The target is precorrin-2 dehydrogenase from Eubacteriales.

Target sequence: MEKPYFPMFIDLSGKKILMVGGGSIALRRVRTLLKFRVDILVVAPELCGGLAKLAQEGKIRAEHREYRDSDTEETDIVLAATDSSEVNRHVWEVCRKAGIPVNVADDRNLCDFYFPSVVMNEEVVIGINSGGSDPGKVKETRQKIEKLFSVSSPGKVFPA

Starting minibinder, 64 residues: GKKIEFKVDITYNGGDVFAWVSAGKTTIAFSLSDKFFKKLGLNSEESRVAYAEQVIEKFKEILQ

Backbone model:
């Protein structure tokens, strides 16, 4: 049976987030999270150009190395998005034992929360989620919502 | 014939609206701030909830 995800909005301000992984999935998630005033540490042997640029700009902290179990200490939320399912499962196991919320990109059964597609402006935050079961529908839905934003100003996205 | 069943919720808290609508496995959740509503001239809970209901109807169309 699929996991039911309760939709909620969480104040992430000041939360410490560990991103395990340095590829395109990690970059997309880091870019989304940076809109929410979070403290992000990325740990990966190699970082894609986008993540390297964010680290150079001081927007994230980055360590160019393999993940270590101690990385989860004093971390509020963990995201695991490496190319290794073994590493991802191990990160999940450590977080589960420590009671730390974790999202694993390649296995929705190992997720305490789903990472949504986010469309937002200064006044409106919209999250779109299918629990990983229909990413095509999420993309289509996101595109339709973005069209509504592009047709009118943020304050007029929805006709009265 | 089979119809899409929608699940919806609206919560009003401190001038803000948090709401969501689900069709099957897909959920759209959104928040509308007090600042947003003030720009639209919507200053009561009733008017803000009514606006959110209209947004939900738009999202139902998108989800179909």
């Amino acid at each position: 049976m699929e996991k039911p995800y309760f939709p909620m909005f969480i104040d992430l301000s000041g939360k410490k987030i560990l991103m395990v992984g340095g590829g395109s999935i990690a970059l997309r998630r880091v870019r989304t999270l940076l809109k929410f005033r979070v403290d992000i540490l990325v740990v990966a042997p190699e970082l894609c150009g986008g993540l390297a640029k964010l680290a150079q700009e001081g927007k994230i902290r980055a360590e160019h190395r393999e993940y270590r179990d101690s990385d989860t200490e004093e971390t509020d939320i963990v995201l695991a998005a490496t190319d290794s399912s073994e590493v991802n499962r191990h990160v999940w196991e450590v977080c589960r034992k420590a009671g730390i919320p974790v999202n694993v990109a390649d296995d929705r059964n190992l997720c305490d929360f789903y990472f949504p597609s986010v469309v937002m402006n200064e006044e409106v935050v919209i999250g779109i989620n299918s629990g990983g079961s229909d990413p095509g529908k999420v993309k289509e839905t996101r595109q339709k919502i973005e069209k509504l934003f592009s047709v009118s100003s943020p304050g007029k996205v929805f006709p009265a | 014939g089979k119809k899409i069943e929608f699940k919806v919720d609206i919560t009003y808290n401190g001038g803000d609206v948090f709401a969501w609508v689900s069709a099957g496995k897909t959920t759209i959740a959104f928040s509308l701030s007090d600042k947003f509503f003030k720009k639209l001239g919507l200053n009561s809970e009733e008017s803000r909830v009514a606006y959110a209901e209209q947004v939900i109807e738009k999202f139902k169309e998108i989800l179909q």

All structures here are modelled, and every effect on binding is a computed estimate that no experiment has tested.

The first step puts methionine in place of the binder's Val55, which lies in its second helix and rests against the target's Phe158. Predicted binding is about the same, and the starting sequence remains the working design. Methionine meets the same ring, so a longer, more flexible nonpolar side chain seems to add little here.

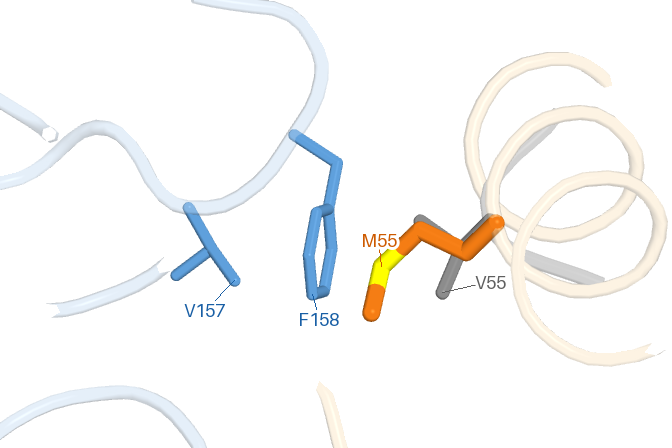
Methionine in place of Val55 near the target's Val157 and Phe158, with the old side chain gray, the new one orange and target residues blue. Here and below, any dashes link polar atoms that lie close in one sampled model; a bond that most other predictions lack is treated as absent in the text.

Next come phenylalanine in place of Leu40, in the first helix, and tyrosine in place of Phe59, in the second. Leu40 grazes the target's Gly155, while Phe59 sits against its Ile145 and Phe158. The pair is predicted to bind worse and is dropped. Phe40 finds no lasting contact, and Tyr59 only brushes the target's Ile126, Ile145 and Phe158. A hydroxyl may be unwelcome in this nonpolar patch, although either change could be responsible.

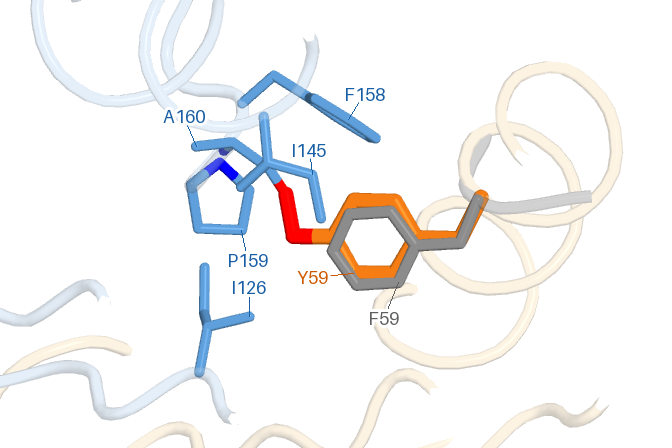
Tyrosine in place of Phe59, with the target's Ile126, Ile145 and Phe158.

Two changes in the second helix follow: valine in place of Gln54, which lightly touches the target's Pro159, and isoleucine in place of Val55, which meets its Phe158. The variant scores level with the working design and is not kept. Val54 has no steady partner, and Ile55 preserves the contact with Phe158. Position 55 again appears tolerant of a somewhat larger nonpolar residue.

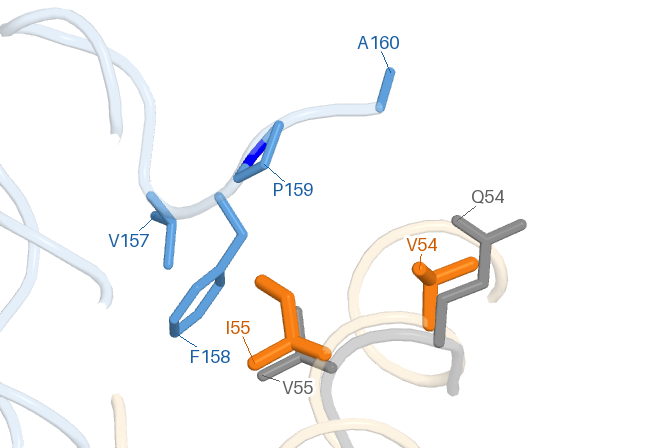
Valine in place of Gln54 and isoleucine in place of Val55, beside target residues Val157 to Ala160.

Alanine is now tried in place of Tyr51, a second-helix residue that lies against the target's Phe158 and hydrogen-bonds to its backbone. This variant is predicted to bind far better and becomes the working design. Ala51 makes no steady target contact in this model, but the binder's Ser33 gains packing and a hydrogen bond with the target's Glu123, and its Lys35 forms a salt bridge with the target's Glu122. Removing the bulky ring may let the binder settle more favorably elsewhere. A residue can thus make plausible contacts and still be a liability.

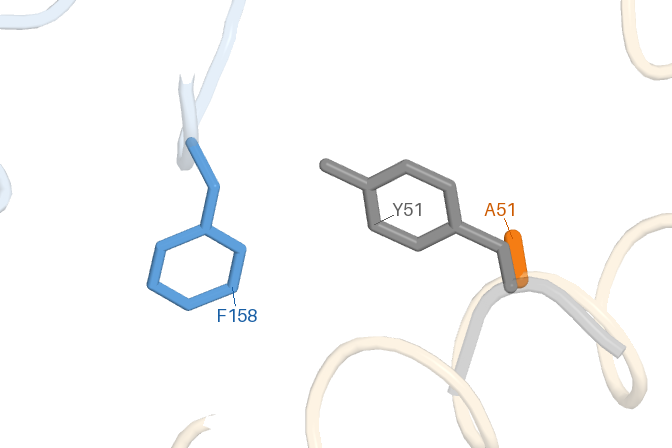
Alanine in place of Tyr51, with the target's Phe158.

With Ala51 carried forward, the next step puts leucine in place of Phe30 and histidine in place of Lys35. Phe30, on the third strand, covers the target's Ile126, while Lys35, in the first helix, pairs with its Glu122 and touches its Glu123. Predicted binding is weaker, so neither change stays. Leu30 still reaches Ile126 and His35 still touches Glu123, but the salt bridge is gone. The lost charge pair, the smaller side chain at position 30, or both could explain the decline.

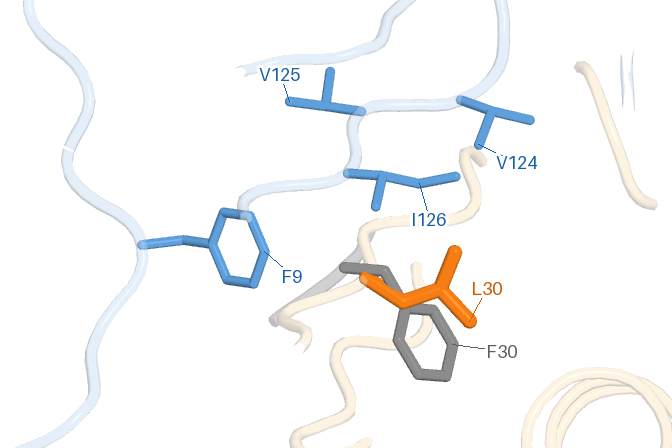
Leucine in place of Phe30, with the target's Phe9, Val124, Val125 and Ile126.

Phenylalanine then goes in place of Thr27, a third-strand residue that touches the target's Pro7 and shares a backbone hydrogen bond with its Asn129. The change is neutral in silico, and threonine stays. The backbone bond survives while the Pro7 contact disappears, suggesting that this position contributes mainly through its main chain.

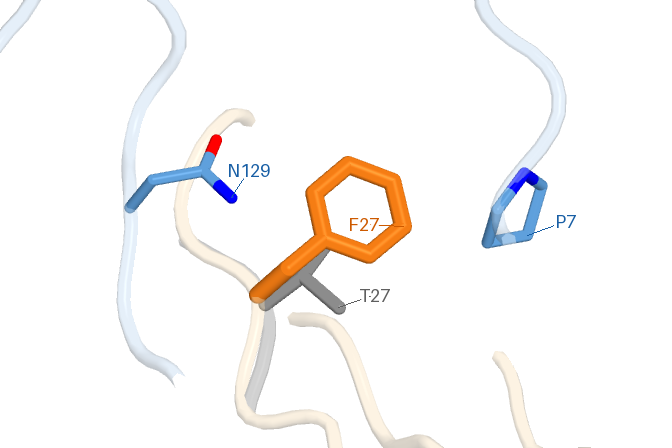
Phenylalanine in place of Thr27, with the target's Pro7 and Asn129.

On the same strand, glutamate in place of Thr27 is combined with glutamine in place of Ala29, which touches the target's Phe9 and bonds backbone to backbone with its Gly127. Predicted binding hardly moves, and the working design stands. Both positions keep their backbone bonds. Glu27 gives up the target's Pro7, whereas Gln29 reaches it as well as Phe9. Pairing between strands uses main-chain atoms, which probably explains why it survives such different side chains.

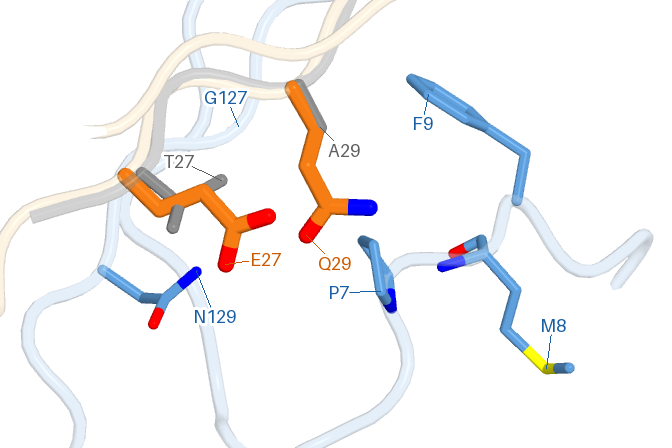
Glutamate in place of Thr27 and glutamine in place of Ala29, with the target's Pro7, Phe9, Gly127 and Asn129.

The next change is lysine in place of Ser33, a loop residue that nestles against the target's Glu123 and bonds to its backbone through both main chain and hydroxyl. The variant scores about the same and is set aside. Lysine retains the packing and the main-chain bond, so the bond from the hydroxyl seems dispensable.

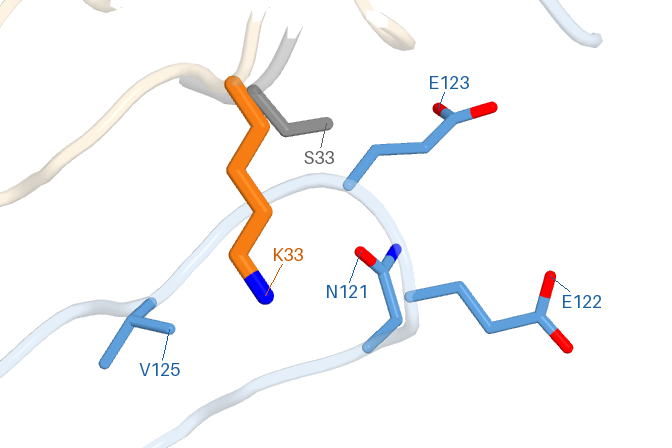
Lysine in place of Ser33, with the target's Asn121, Glu122, Glu123 and Val125.

Aspartate in place of Ser33 is then paired with isoleucine in place of Phe59, altering both the loop beside the target's Glu123 and the helix residue against its Ile145 and Phe158. Predicted binding is far weaker, and both changes are discarded. Asp33 scarcely meets the target's Glu122 and Glu123, and Ile59 only skims its Ile145 and Leu148. The two glutamates may repel the new carboxylate, and isoleucine may be too short to replace the ring. This step cannot separate the two effects.

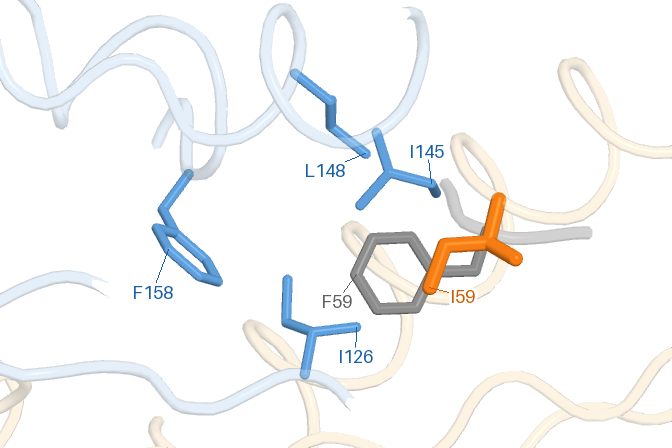
Isoleucine in place of Phe59, with the target's Ile126, Ile145, Leu148 and Phe158.

In another binder loop, glutamine goes in place of Lys25, which forms a salt bridge with the target's Glu2. The change is expected neither to help nor to hurt, and lysine remains. Glutamine instead touches and hydrogen-bonds to the target's Ser133, so one polar interaction may simply compensate for another.

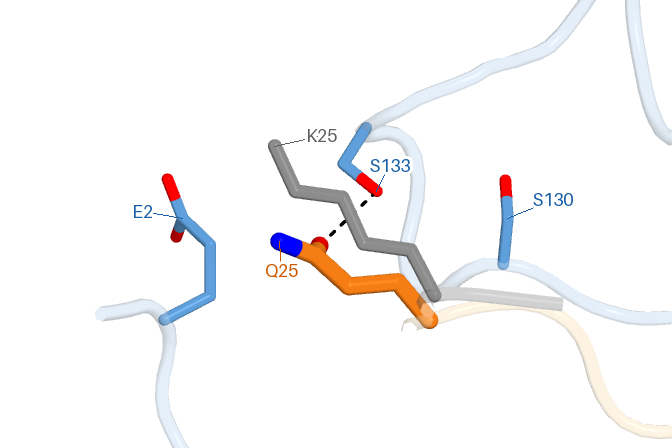
Glutamine in place of Lys25, with the target's Glu2, Ser130 and Ser133.

Leucine is tried in place of Phe36, whose ring extends from the first helix to the target's Glu123, Val124 and Val157. The variant underperforms in silico and is not adopted. Leu36 keeps only the Glu123 contact. Although still nonpolar, it apparently lacks the reach and broad face needed to cover the valines.

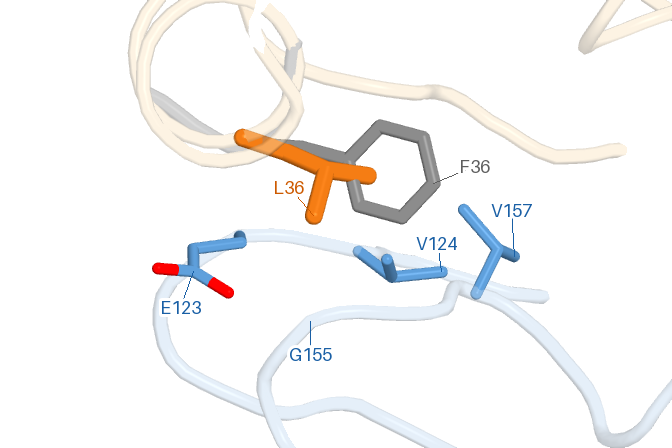
Leucine in place of Phe36, with the target's Glu123, Val124, Gly155 and Val157.

The following step puts threonine in place of Ile10 and isoleucine in place of Ala29. Ile10, on the first strand, has no regular contact with the target, while Ala29 meets its Phe9 and pairs with its Gly127. The variant is predicted to bind better, and both changes enter the working design. Thr10 also stays off the interface. Ile29 keeps the backbone bond and spreads across the target's Pro7, Met8, Phe9 and Gly127. Elsewhere, the binder's Phe36 and Leu40 pick up the target's Phe158, and its Phe59 trades that ring for the target's Phe149. Fuller nonpolar packing at position 29 is a plausible cause, but neither change is tested alone.

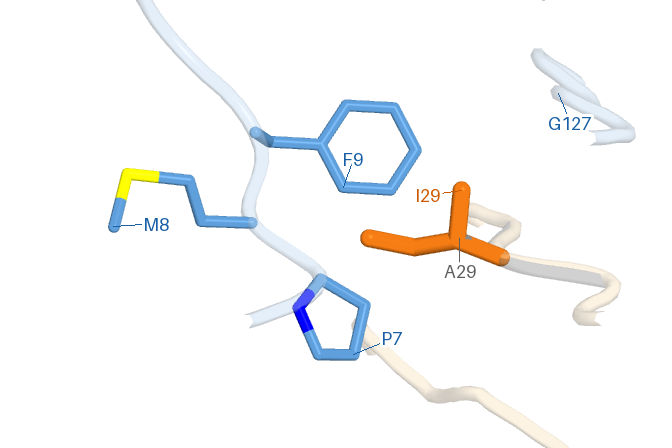
Isoleucine in place of Ala29, with the target's Pro7, Met8, Phe9 and Gly127.

Tyrosine comes next in place of Phe36, which now touches the target's Glu123, Val124, Pro154 and Phe158. Predicted binding is essentially unchanged, so phenylalanine stays. Tyr36 holds most of these contacts and adds a hydrogen bond to the backbone of Phe158. Taken with the leucine result, this suggests that the aromatic ring matters more than an added hydroxyl.

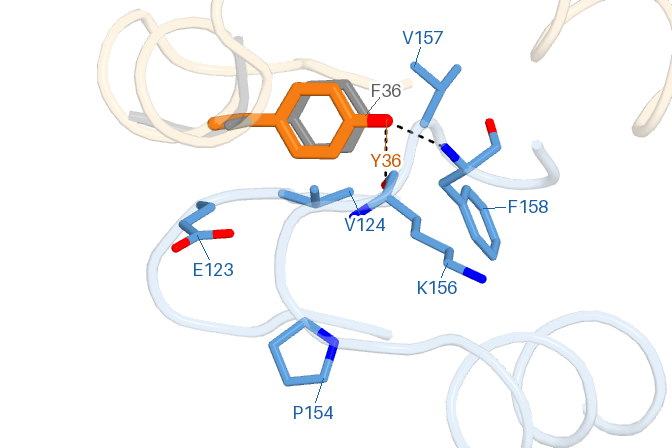
Tyrosine in place of Phe36, with the target's Glu123, Val124, Pro154 and Phe158.

The second helix then receives phenylalanine in place of Gln54, now against the target's Phe158, and arginine in place of Phe59, against its Ile145 and Phe149. The variant scores far below the working design and is dropped. Its placement on the target is too uncertain for new contacts to be read. Burying a charge at position 59 would probably be costly, though the change at 54 may contribute.

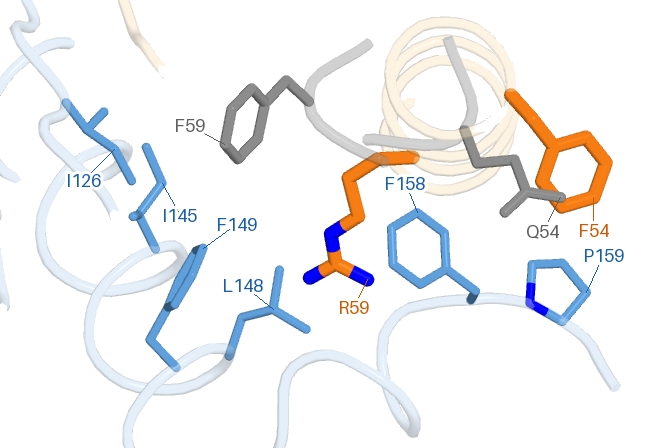
Phenylalanine in place of Gln54 and arginine in place of Phe59, overlaid on the earlier design's pose near the target's Ile145, Phe149 and Phe158.

At the end of the third strand, threonine goes in place of Leu32, which leans on the target's Val124. This single change is expected to hurt greatly, and leucine is retained. Thr32 hydrogen-bonds to the backbone of the target's Glu123 and touches its Phe158, but leaves Val124. The neighboring binder residue, Ser33, also loses its bonds and packing with Glu123. Leucine seems to seat this end of the strand in a way that a short, branched side chain cannot.

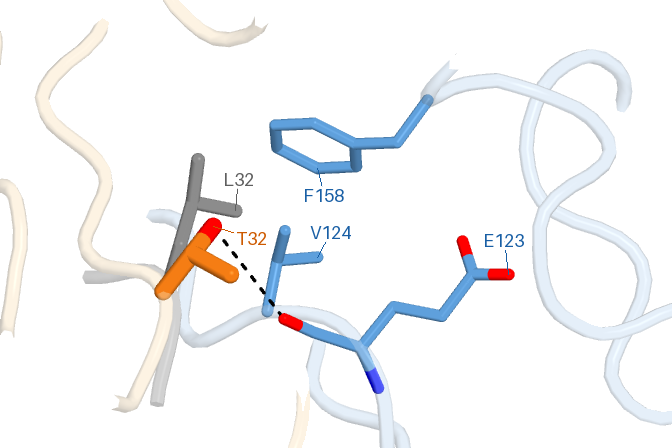
Threonine in place of Leu32, with the target's Glu123, Val124 and Phe158.

Glutamate is next put in place of Ile62, which projects from the second helix onto Thr141, Lys144 and Ile145 of a target helix. The variant is predicted to bind far worse and is set aside. Glu62 touches only Lys144, without forming a salt bridge, and the binder's Ile28 loses Thr141. Despite the nearby positive charge, this site appears to need nonpolar packing.

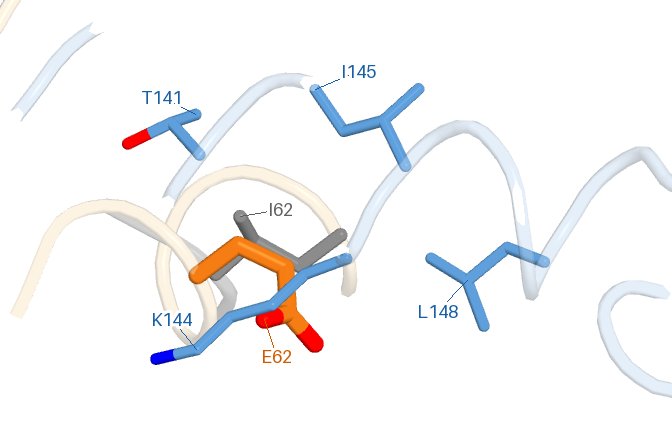
Glutamate in place of Ile62, with the target's Thr141, Lys144, Ile145 and Leu148.

Another step puts isoleucine in place of both Leu32, the partner of the target's Val124, and Lys35, the partner of its Glu122 and Glu123. Computed binding is much weaker, and the working design is unchanged. Ile32 meets the target's Phe158 instead of Val124, while Ile35 makes no steady contact. Isoleucine, like threonine, branches close to the backbone, so shape may matter at position 32 as well as polarity. The missing salt bridge could also account for some of the loss.

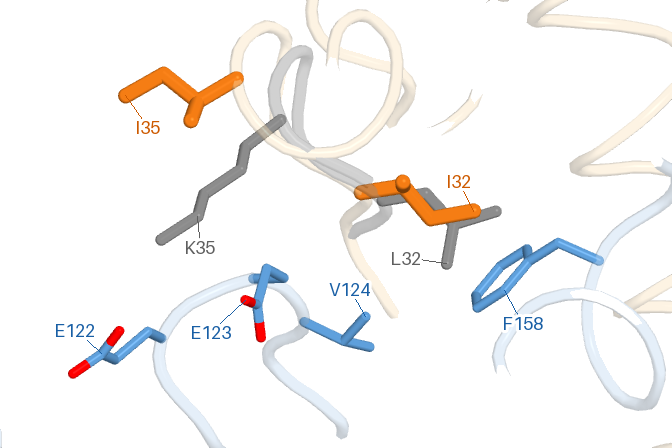
Isoleucine in place of Leu32 and Lys35, with the target's Glu122, Glu123, Val124 and Phe158.

Valine is tried in place of Thr26, which lies early in the third strand against the target's Lys137. The two designs perform alike in silico, and threonine stays. Valine has nearly the same shape and keeps the contact, implying that the hydroxyl contributes little.

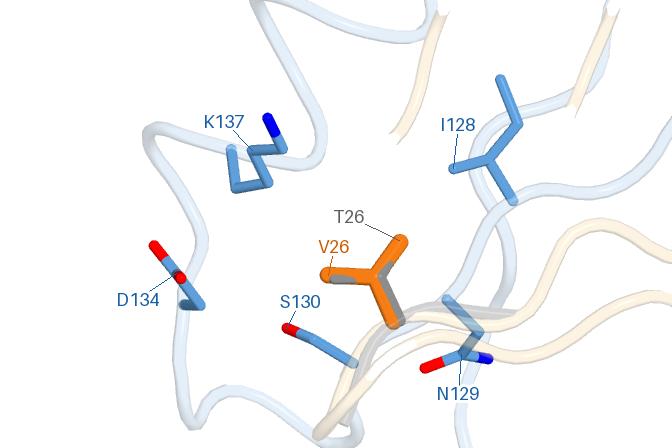
Valine in place of Thr26, with the target's Ile128, Asn129, Ser130 and Lys137.

In the second helix, arginine in place of Lys58 is combined with lysine in place of Leu63. Lys58 touches the target's Val157, and the backbone of Leu63 hydrogen-bonds to its Lys137. The pair is predicted to bind far worse and is not kept. Arg58 lies against the target's Phe158, while Lys63 only grazes its Lys137 and Thr141. The binder's Ile28 loses Thr141, and its Phe36 and Leu40 lose Phe158. Repulsion between Lys63 and the target's Lys137 may unsettle the interface, but the arginine's share is unknown.

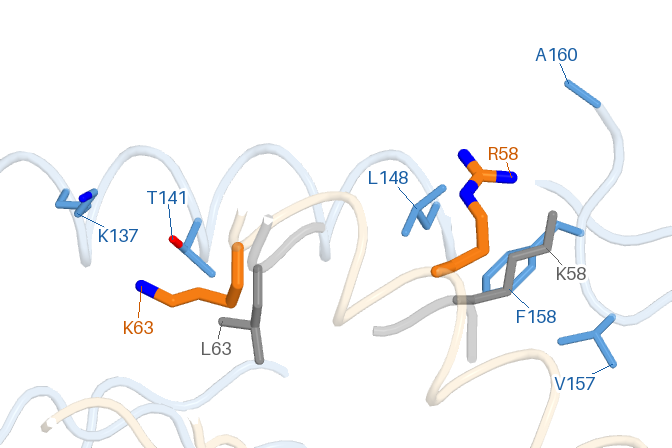
Arginine in place of Lys58 and lysine in place of Leu63, with the target's Lys137, Thr141, Val157 and Phe158.

The best design overall carries threonine in place of Ile10, isoleucine in place of Ala29 and alanine in place of Tyr51. It is predicted to bind far better than the start, and its interface is modelled with confidence.

Final sequence: GKKIEFKVDTTYNGGDVFAWVSAGKTTIIFSLSDKFFKKLGLNSEESRVAAAEQVIEKFKEILQ

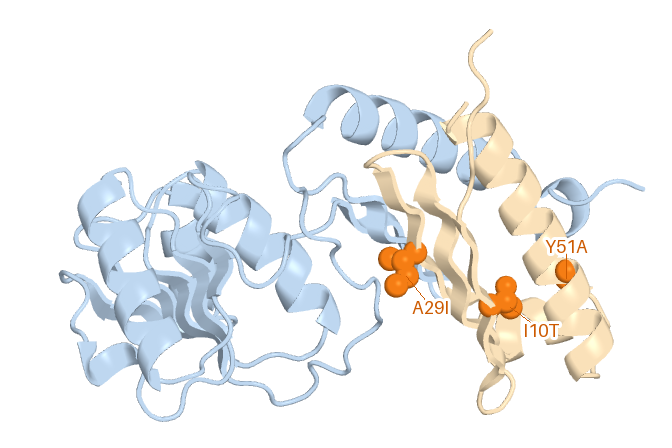
The final complex, with the target pale blue, the binder pale orange and the side chains that differ from the start as orange spheres.

For this target, the predictions favor a binder strand that pairs through backbone bonds at positions 27, 29 and 31 with the target's Asn129, Gly127 and Val125, extended by loop position 33 to its Glu123. Nonpolar side chains flank this pairing: leucine at 32 against the target's Val124 and, on the evidence of paired changes, isoleucine at 29 over its Pro7 to Phe9 and phenylalanine at 30 against its Ile126. In the binder's helices, they favor an aromatic ring at 36, small alanine over tyrosine at 51, and isoleucine at 62 against the target helix. Phe59, Leu63 and the salt-bridging Lys35 also seem worth keeping, though each is changed only alongside another residue.

Binder positions 25, 26, 27 and 55 accept the alternatives tried with no predicted gain. The models argue against threonine at 32, leucine at 36 and glutamate at 62. Less certainly, they also disfavor isoleucine at 32, an acid at 33 beside the target's glutamates, a polar or smaller residue at 59, and a positive charge at 63 beside the target's Lys137.